# Editing a minibinder against a peptidase C39-like protein

A surface that mixes exposed aromatic rings with charged side chains poses a chemical problem: a binder must cover the rings without stranding the charges away from water. This site, on a peptidase C39-like domain-containing protein from Jeotgalibacillus, is such a surface. All structures and changes in binding described here came from a computer model's assessment of predicted interfaces, not from measurement.

Target sequence: MKMKRIIQNVAGFSQYDVPLSHRGKNSACGPTAIATILNYHYPHSEPADQWQKKWYVNSKTGWFGLSARKMSRTLNELGFSTKVKKKMFIQSYMHEIEHNRPAAIKFDQWTSFRWFSSEYKYRYHWVTGVGYEVTDDDFFLLALDHGKQKDAIRRISFSVNAQILSLVTFSPEK

Starting binder, a 74-residue helical miniprotein: SAFEDLAEQGFSAEEIETFKTEYFDRLQDADDDLEALRKIIEETRGDPRLHAAMQRIYRAVRADQAAESGEPPQ

Co-folded model of the target and the binder:
């Protein structure tokens, strides 16, 4: 069965716009995913670069980036509901998208020491999932990758990347 | 990535694998890179080559954080 769903009106952010050093910009993809998702749910008047820096600082991201567990813990301590998923990725991700909840997706080749491959879209990176596309052959993630073209949506094969993916869901509760 | 940085600094594949399995996830989990690296430096005292390498990484992170804040390293 073929189907496609994209959450409308998710504004993208480029991690390279965060007002930090070169190393800070290169490690900012995790907090940029946080900034993207919270910006979608919670209107605010902060300038984009200050909003991104806020989440870099509040997530306590460092030189080595941000783990999925630390992202979830940090947001939980701030009162947001989050879950970290590696099993049942497709089902959990589709559920979030169908409820208009963008989700953070981590690519991390090094958490799967068995599976080095040049085929992965990213070896280490956080993206914001905003949709999916199902074809006869594969499931595709539709994601903002926080690159220089901040609003560009990338179409990423699940089957190619599956073993290195982790999902963090953001559940804004009333 | 941090692993490419270690290879460029002359770490062997075995040393990089040890770093991945013992320390990398801890560093990504840490709230403070320098505090986590200090603990790793202490843990590596029995391996002089790895110990020295962790100290080099510590100094690089400290220098970068000082430049970011505008304060000199302590």
């Amino acid at each position: 069965m073929k189907m496609k769903r994209i959450i409308q009106n998710v504004a993208g952010f480029s991690q390279y716009d965060v007002p930090l050093s070169h190393r800070g910009k290169n490690s900012a993809c995790g907090p940029t995913a946080i900034a993207t998702i919270l910006n979608y749910h919670y209107p605010h008047s902060e300038p984009a670069d200050q909003w991104q820096k806020k989440w870099y600082v509040n997530s306590k991201t460092g030189w080595f980036g941000l783990s999925a567990r630390k992202m979830s813990r940090t947001l939980n301590e701030l009162g947001f509901s989050t879950k970290v998923k590696k099993k049942m990725f497709i089902q959990s991700y589709m559920h979030e998208i169908e409820h208009n909840r963008p989700a953070a997706i981590k690519f991390d080749q090094w958490t799967s020491f068995r599976w080095f491959s040049s085929e992965y879209k990213y070896r280490y990176h956080w993206v914001t999932g905003v949709g999916y596309e199902v074809t006869d052959d594969d499931f595709f993630l539709l994601a903002l990758d926080h690159g220089k073209q901040k609003d560009a949506i990338r179409r990423i094969s699940f089957s190619v990347n599956a073993q290195i993916l982790s999902l963090v869901t953001f559940s804004p509760e009333k | 990535s941090a692993f490419e940085d270690l290879a460029e600094q002359g770490f062997s594949a075995e040393e990089i694998e040890t770093f991945k399995t013992e320390y990398f996830d801890r560093l990504q989990d840490a709230d403070d890179d320098l505090e986590a690296l200090r603990k790793i430096i202490e843990e590596t005292r029995g391996d002089p080559r790895l110990h020295a390498a962790m100290q080099r990484i510590y100094r690089a992170v400290r220098a970068d954080q000082a430049a970011e804040s505008g304060e000199p390293p302590q």

Each mutant was made from, and compared with, the best design so far, called the current lead. Edited residues always belong to the binder.

## E17->M and D31->R

E17, in helix 2, had no stable contact with the target. D31, in the following loop, formed salt bridges with target K60 and R73. The two edits together were predicted to be strongly deleterious.

The model could not place the mutant reliably. Arginine facing two positive side chains was a plausible cause, though its effect was not isolated. The starting design remained the current lead.

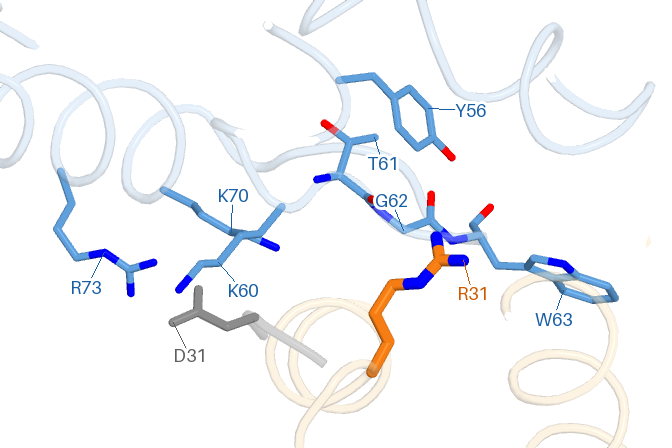
D31->R near target K60 and R73, overlaid on the earlier pose, with the old side chain gray, the new one orange and target residues blue. These views use one predicted model apiece and draw its polar contacts as dashes; the text goes by what most predictions agree on, which may be fewer bonds.

## Q28->E

Q28, in helix 2, lay against target S67 and Y124, with hydrogen bonds to K106 and the S67 backbone. This edit was predicted to be beneficial.

Glutamate formed a salt bridge with target K106, hydrogen-bonded to Y124 and reached L66 and K70. Pairing with the lysine probably outweighed the approach to negative target D108 and the loss of binder D31's bridge to K60. This mutant became the current lead.

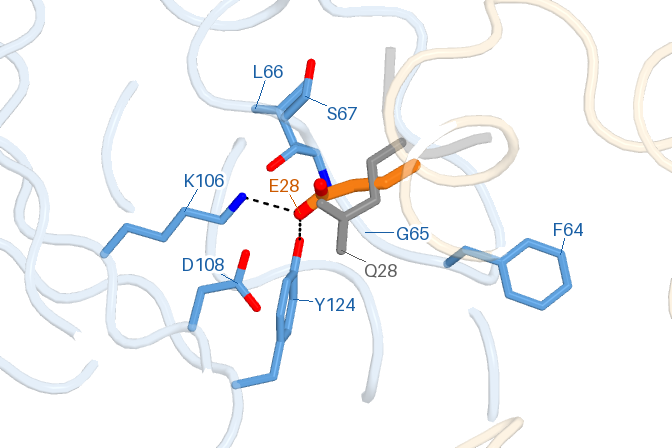
Q28->E among target S67, K106, D108 and Y124.

## L27->F and I57->L

L27 in helix 2 and I57 in helix 4 both rested against target F64. The prediction for the pair was strongly deleterious.

F27 still met that ring, but L57 lost touch with the target. Both replacements were hydrophobic, which suggested that shape mattered around F64 as well. Neither was kept.

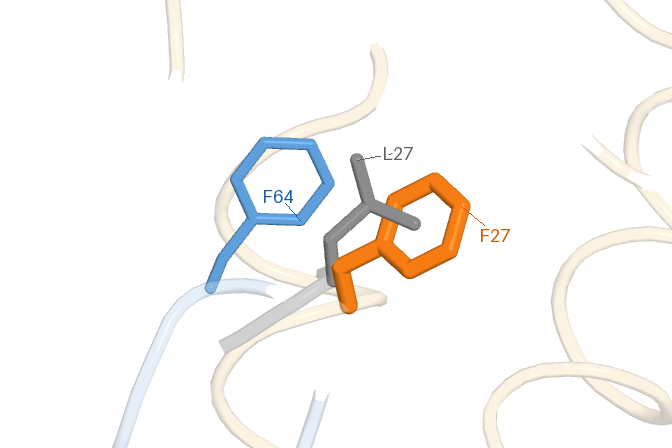
L27->F beside target F64.

## K20->M and D64->Y

K20, in helix 2, lay against target W110, and D64, in helix 4, hydrogen-bonded to target S21. The combination was predicted to be beneficial.

M20 kept the W110 contact without carrying a charge. Y64 gave up S21 but spread across target R23, G24 and W63 and hydrogen-bonded to Y56. Tyrosine offers both a broad face and a hydroxyl, which plausibly suited this mixed patch, although M20 may have contributed. Both edits entered the current lead.

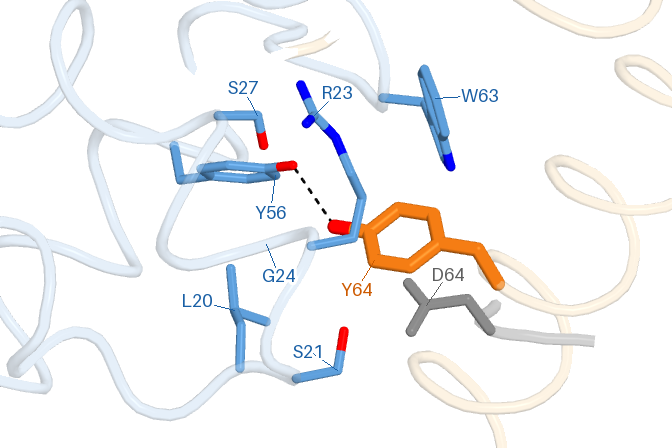
D64->Y among target R23, G24, Y56 and W63.

## D31->G and E68->D

Loop residue D31 paired with target R73. E68, in helix 4, touched target L20 and hydrogen-bonded to the side chain and backbone of S21. Changing both was predicted to be strongly deleterious.

G31 only grazed target F64 and K70, while D68 made no lasting contact. Glycine removed a charge, and aspartate was probably too short to reach S21. Both edits were dropped.

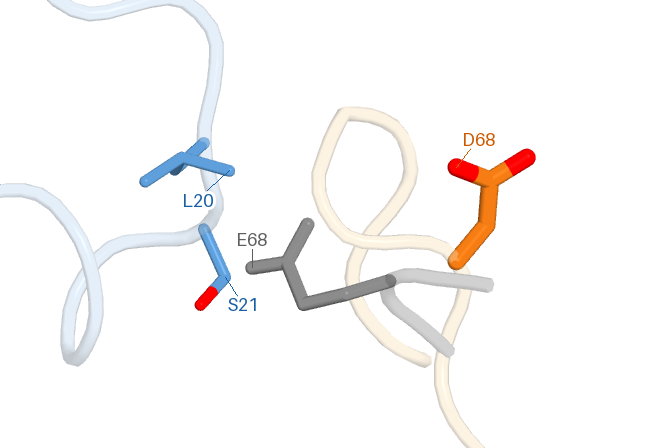
E68->D near target L20 and S21.

## Y64->R

Binder Y64 covered target R23, G24 and W63 and hydrogen-bonded to Y56. Arginine here was predicted to be deleterious.

Only the W63 contact survived, and binder I57 also left target F64. This single edit supported a role for the tyrosine itself, whose ring probably fitted better than a flexible cation near target R23. Y64 stayed.

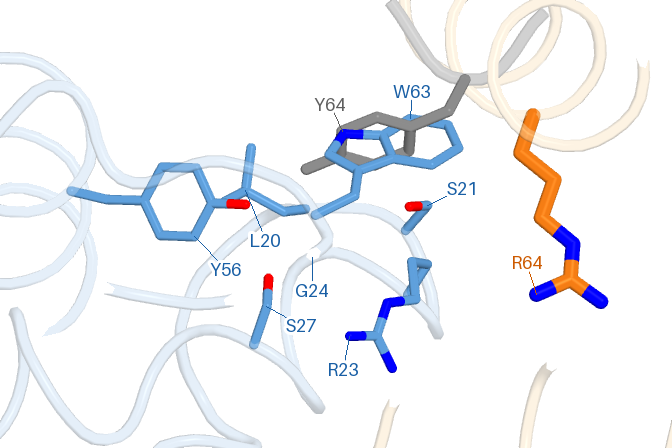
Y64->R beside target R23, Y56 and W63.

## L37->Q

L37, in helix 3, was another hydrophobic neighbour of target F64. On its own, this edit was predicted to be strongly deleterious.

No dependable bound arrangement emerged. A polar amide probably disrupted the nonpolar pocket around F64, or the binder's own packing there. Leucine was retained.

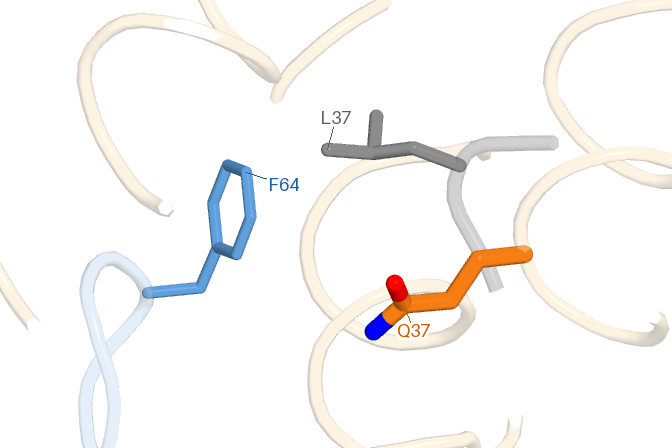
L37->Q beside target F64, overlaid on the earlier pose.

## L27->E and Y64->R

Binder L27 touched target F64, while binder Y64 contacted target R23, G24, Y56 and W63. A strongly deleterious effect was predicted.

The binder shifted, with E27 leaving F64 for target S67 and K70, and R64 sitting near the like charge of R23. Since Y64->R alone had cost less, putting a carboxylate in place of L27 likely added damage. The current lead stood.

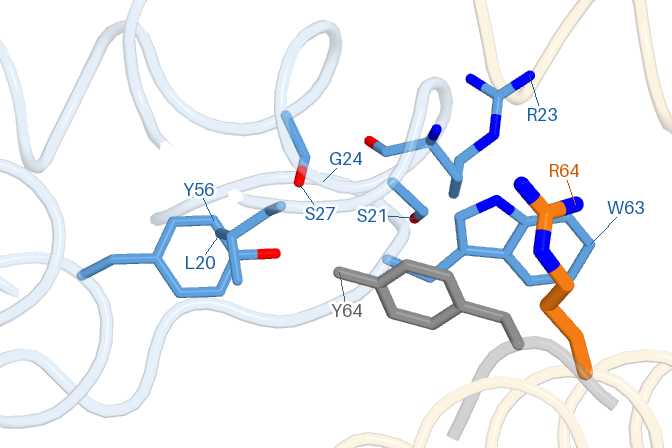
Y64->R with target R23, G24, Y56 and W63.

## D5->H and D33->E

D5, in helix 1, touched target W63 and formed a salt bridge with R23. D33, in helix 3, met target F64 and hydrogen-bonded to the W63 backbone. These edits were predicted to be beneficial.

H5 traded the salt bridge for hydrogen bonds to the backbones of target R23 and W63, and touched N26. E33 lay along target G62, W63 and F64, bonding to the backbones of both aromatics. The binder's N-terminus also settled in, with S1 meeting target N26 and Y124, and A2 meeting F64. Histidine's polar ring and glutamate's extra reach could each have helped, and both joined the current lead.

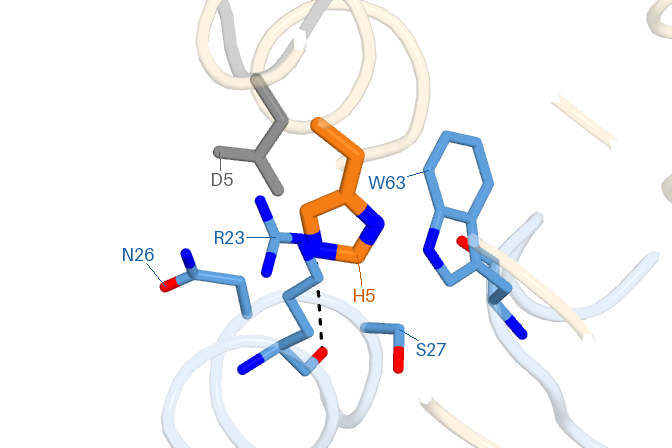
D5->H among target R23, N26 and W63.

## D29->Q and E33->R

D29, at the end of helix 2, hydrogen-bonded to target S67 and formed a salt bridge with R69. E33 gripped the backbone of target W63 and F64. This mutant was predicted to be strongly deleterious.

Its position on the target was left uncertain. Removing two carboxylates and adding a cation probably clashed with a region rich in lysine and arginine. Neither edit was carried forward.

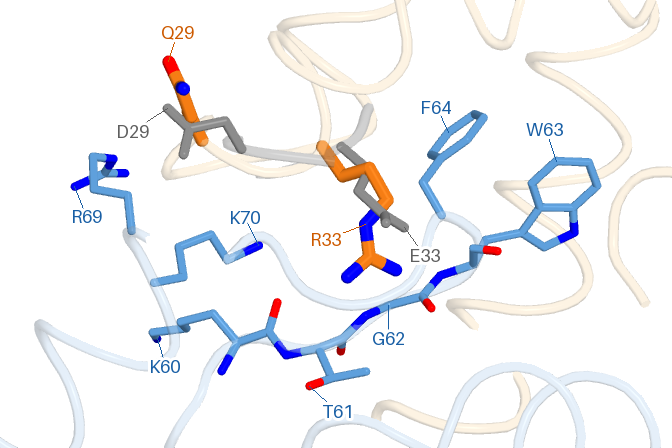
D29->Q and E33->R near target W63, F64 and R69, overlaid on the earlier pose.

## H5->R and E17->K

H5 nestled among target R23, N26 and W63. In the current lead, E17 touched and hydrogen-bonded to target W110. The prediction here was deleterious.

R5 lost the backbone hydrogen bonds and faced positive target R23, K17 moved to target W115, and the N-terminal contacts loosened. Repulsion or lost hydrogen bonding could have been responsible. Both edits were discarded.

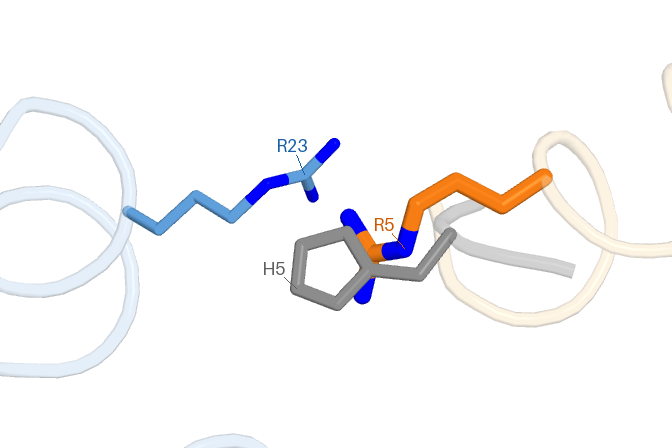
H5->R near target R23, with the old binder overlaid on the new pose.

## E33->M and E68->I

E33 hydrogen-bonded to the backbone of target W63 and F64, and E68 to target S21. Replacing both was predicted to be strongly deleterious.

M33 still touched target G62 and F64, and I68 touched L20, but the hydrogen bonds were gone. Nonpolar contact apparently could not substitute for them. The glutamates stayed.

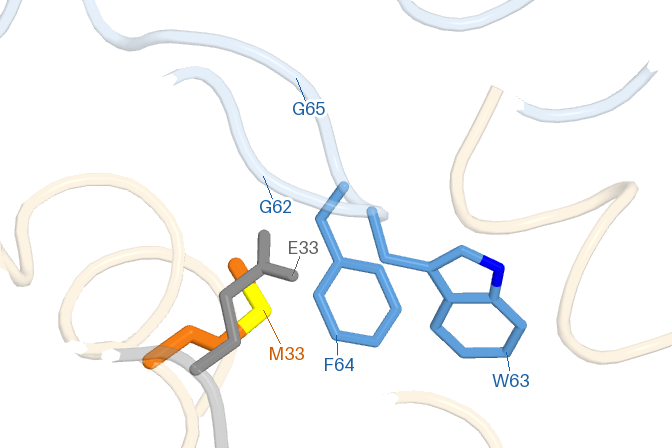
E33->M beside target G62, W63 and F64.

## F24->W and D31->N

F24, in helix 2, touched target F64 and Y124, while D31 paired with target R73. Together these edits were predicted to be strongly deleterious.

W24 kept F64 but lost Y124. N31 touched target K60 and made a hydrogen bond to R73 in place of the salt bridge. The bulkier ring or the missing charge may have hurt, and neither edit was adopted.

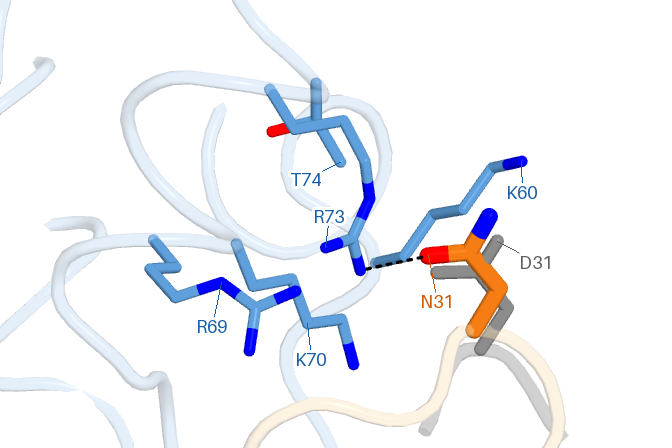
D31->N near target K60 and R73.

## E8->Y and D31->E

E8, in helix 1, hydrogen-bonded to target H22 and formed a salt bridge with R23. D31 bridged to target R73. The outcome was predicted to be strongly deleterious.

Y8 found no lasting partner. E31 bridged to both K60 and R73 but approached negative target E77. Losing E8's interactions may have dominated, or the longer acid may have fitted poorly. The current lead was unchanged.

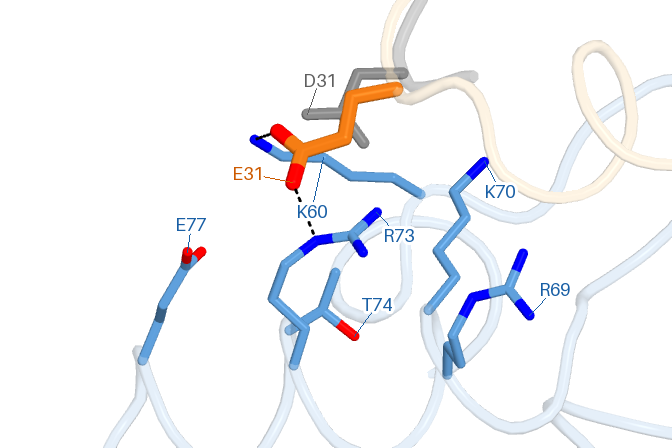
D31->E among target K60, R73 and E77.

## M20->S and L27->R

In helix 2, M20 rested on target W110 and L27 on target F64. This pair was predicted to be strongly deleterious.

The model settled on no trustworthy complex. Serine offered little surface to cover a tryptophan, and arginine brought charge into the F64 pocket, either of which could explain the result. Both were set aside.

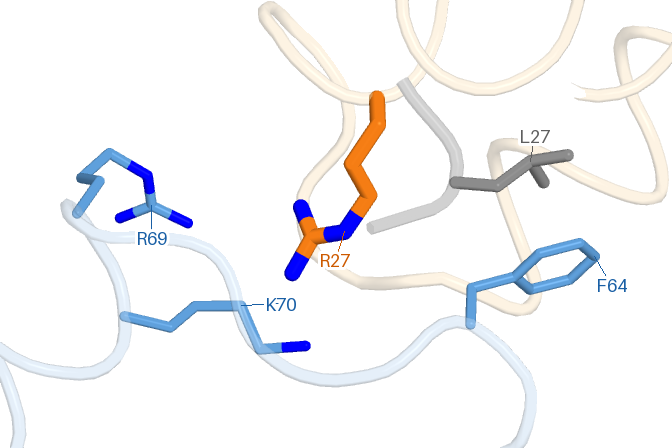
L27->R near target F64, R69 and K70, overlaid on the earlier pose.

## E17->I and M20->N

E17 and M20 both touched target W110, with E17 also hydrogen-bonding to it. A deleterious effect was predicted.

I17 moved to target S112, F113 and F116, while N20 stayed against W110 and bonded to its backbone. These new contacts did not explain the decline. Binder S1 and F3 lost target contacts, which may have mattered more. Neither edit was kept.

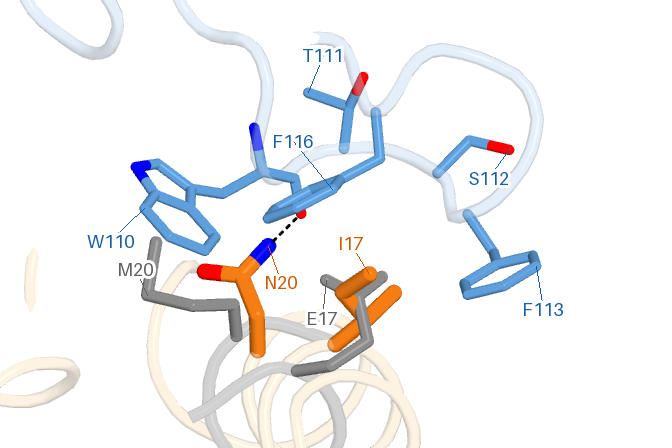
E17->I and M20->N near target W110, F113 and F116, with the old binder overlaid on the new pose.

## H5->M and D29->Q

H5 bonded to the backbones of target R23 and W63, and D29 engaged target S67 and R69. The double edit was predicted to be strongly deleterious.

M5 kept only its W63 contact, and Q29 only a hydrogen bond to R69. Methionine could not reproduce histidine's hydrogen bonding, nor glutamine the salt bridge, so both may have contributed. The current lead held.

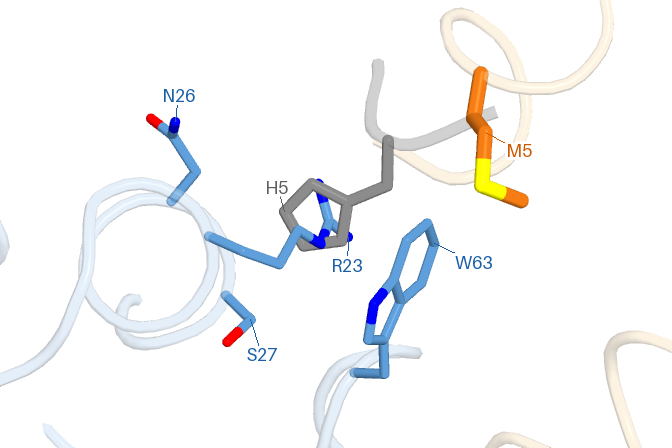
H5->M among target R23, N26 and W63.

## What this target wants from a binder

The best design carried Q28->E, K20->M, D64->Y, D5->H and D33->E. It was predicted to be a large improvement on the start, with a confidently modelled interface.

Final sequence: SAFEHLAEQGFSAEEIETFMTEYFDRLEDADDELEALRKIIEETRGDPRLHAAMQRIYRAVRAYQAAESGEPPQ

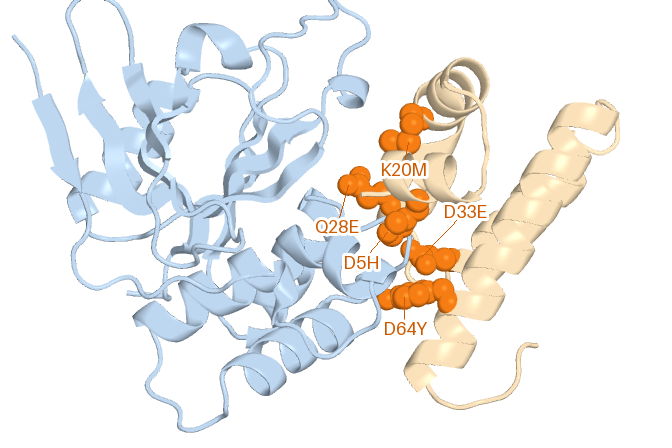
The final complex, with the target pale blue, the binder pale orange and side chains that differ from the start as orange spheres.

The predictions favored a well-fitted hydrophobic pocket around target F64, lined by binder F24, L27, L37, I57 and V61, with M20 covering target W110. Around target R23 and W63, they favored rings able to hydrogen-bond, namely binder H5 and Y64.

Acidic binder residues were favored opposite the target's positive charges: E8 at R23, E28 at K106, D29 at R69 and D31 at R73. Binder E33 and E68 appeared to need both length and hydrogen bonding to reach the target's W63–F64 backbone and S21, respectively.

The evidence was cleanest at binder positions 28, 37 and 64, where edits were tested alone. Overall, the predictions argued against polar or reshaped side chains in the F64 pocket, positive charges near the target's lysines and arginines, and shortening or neutralizing the acids that held the interface's edges.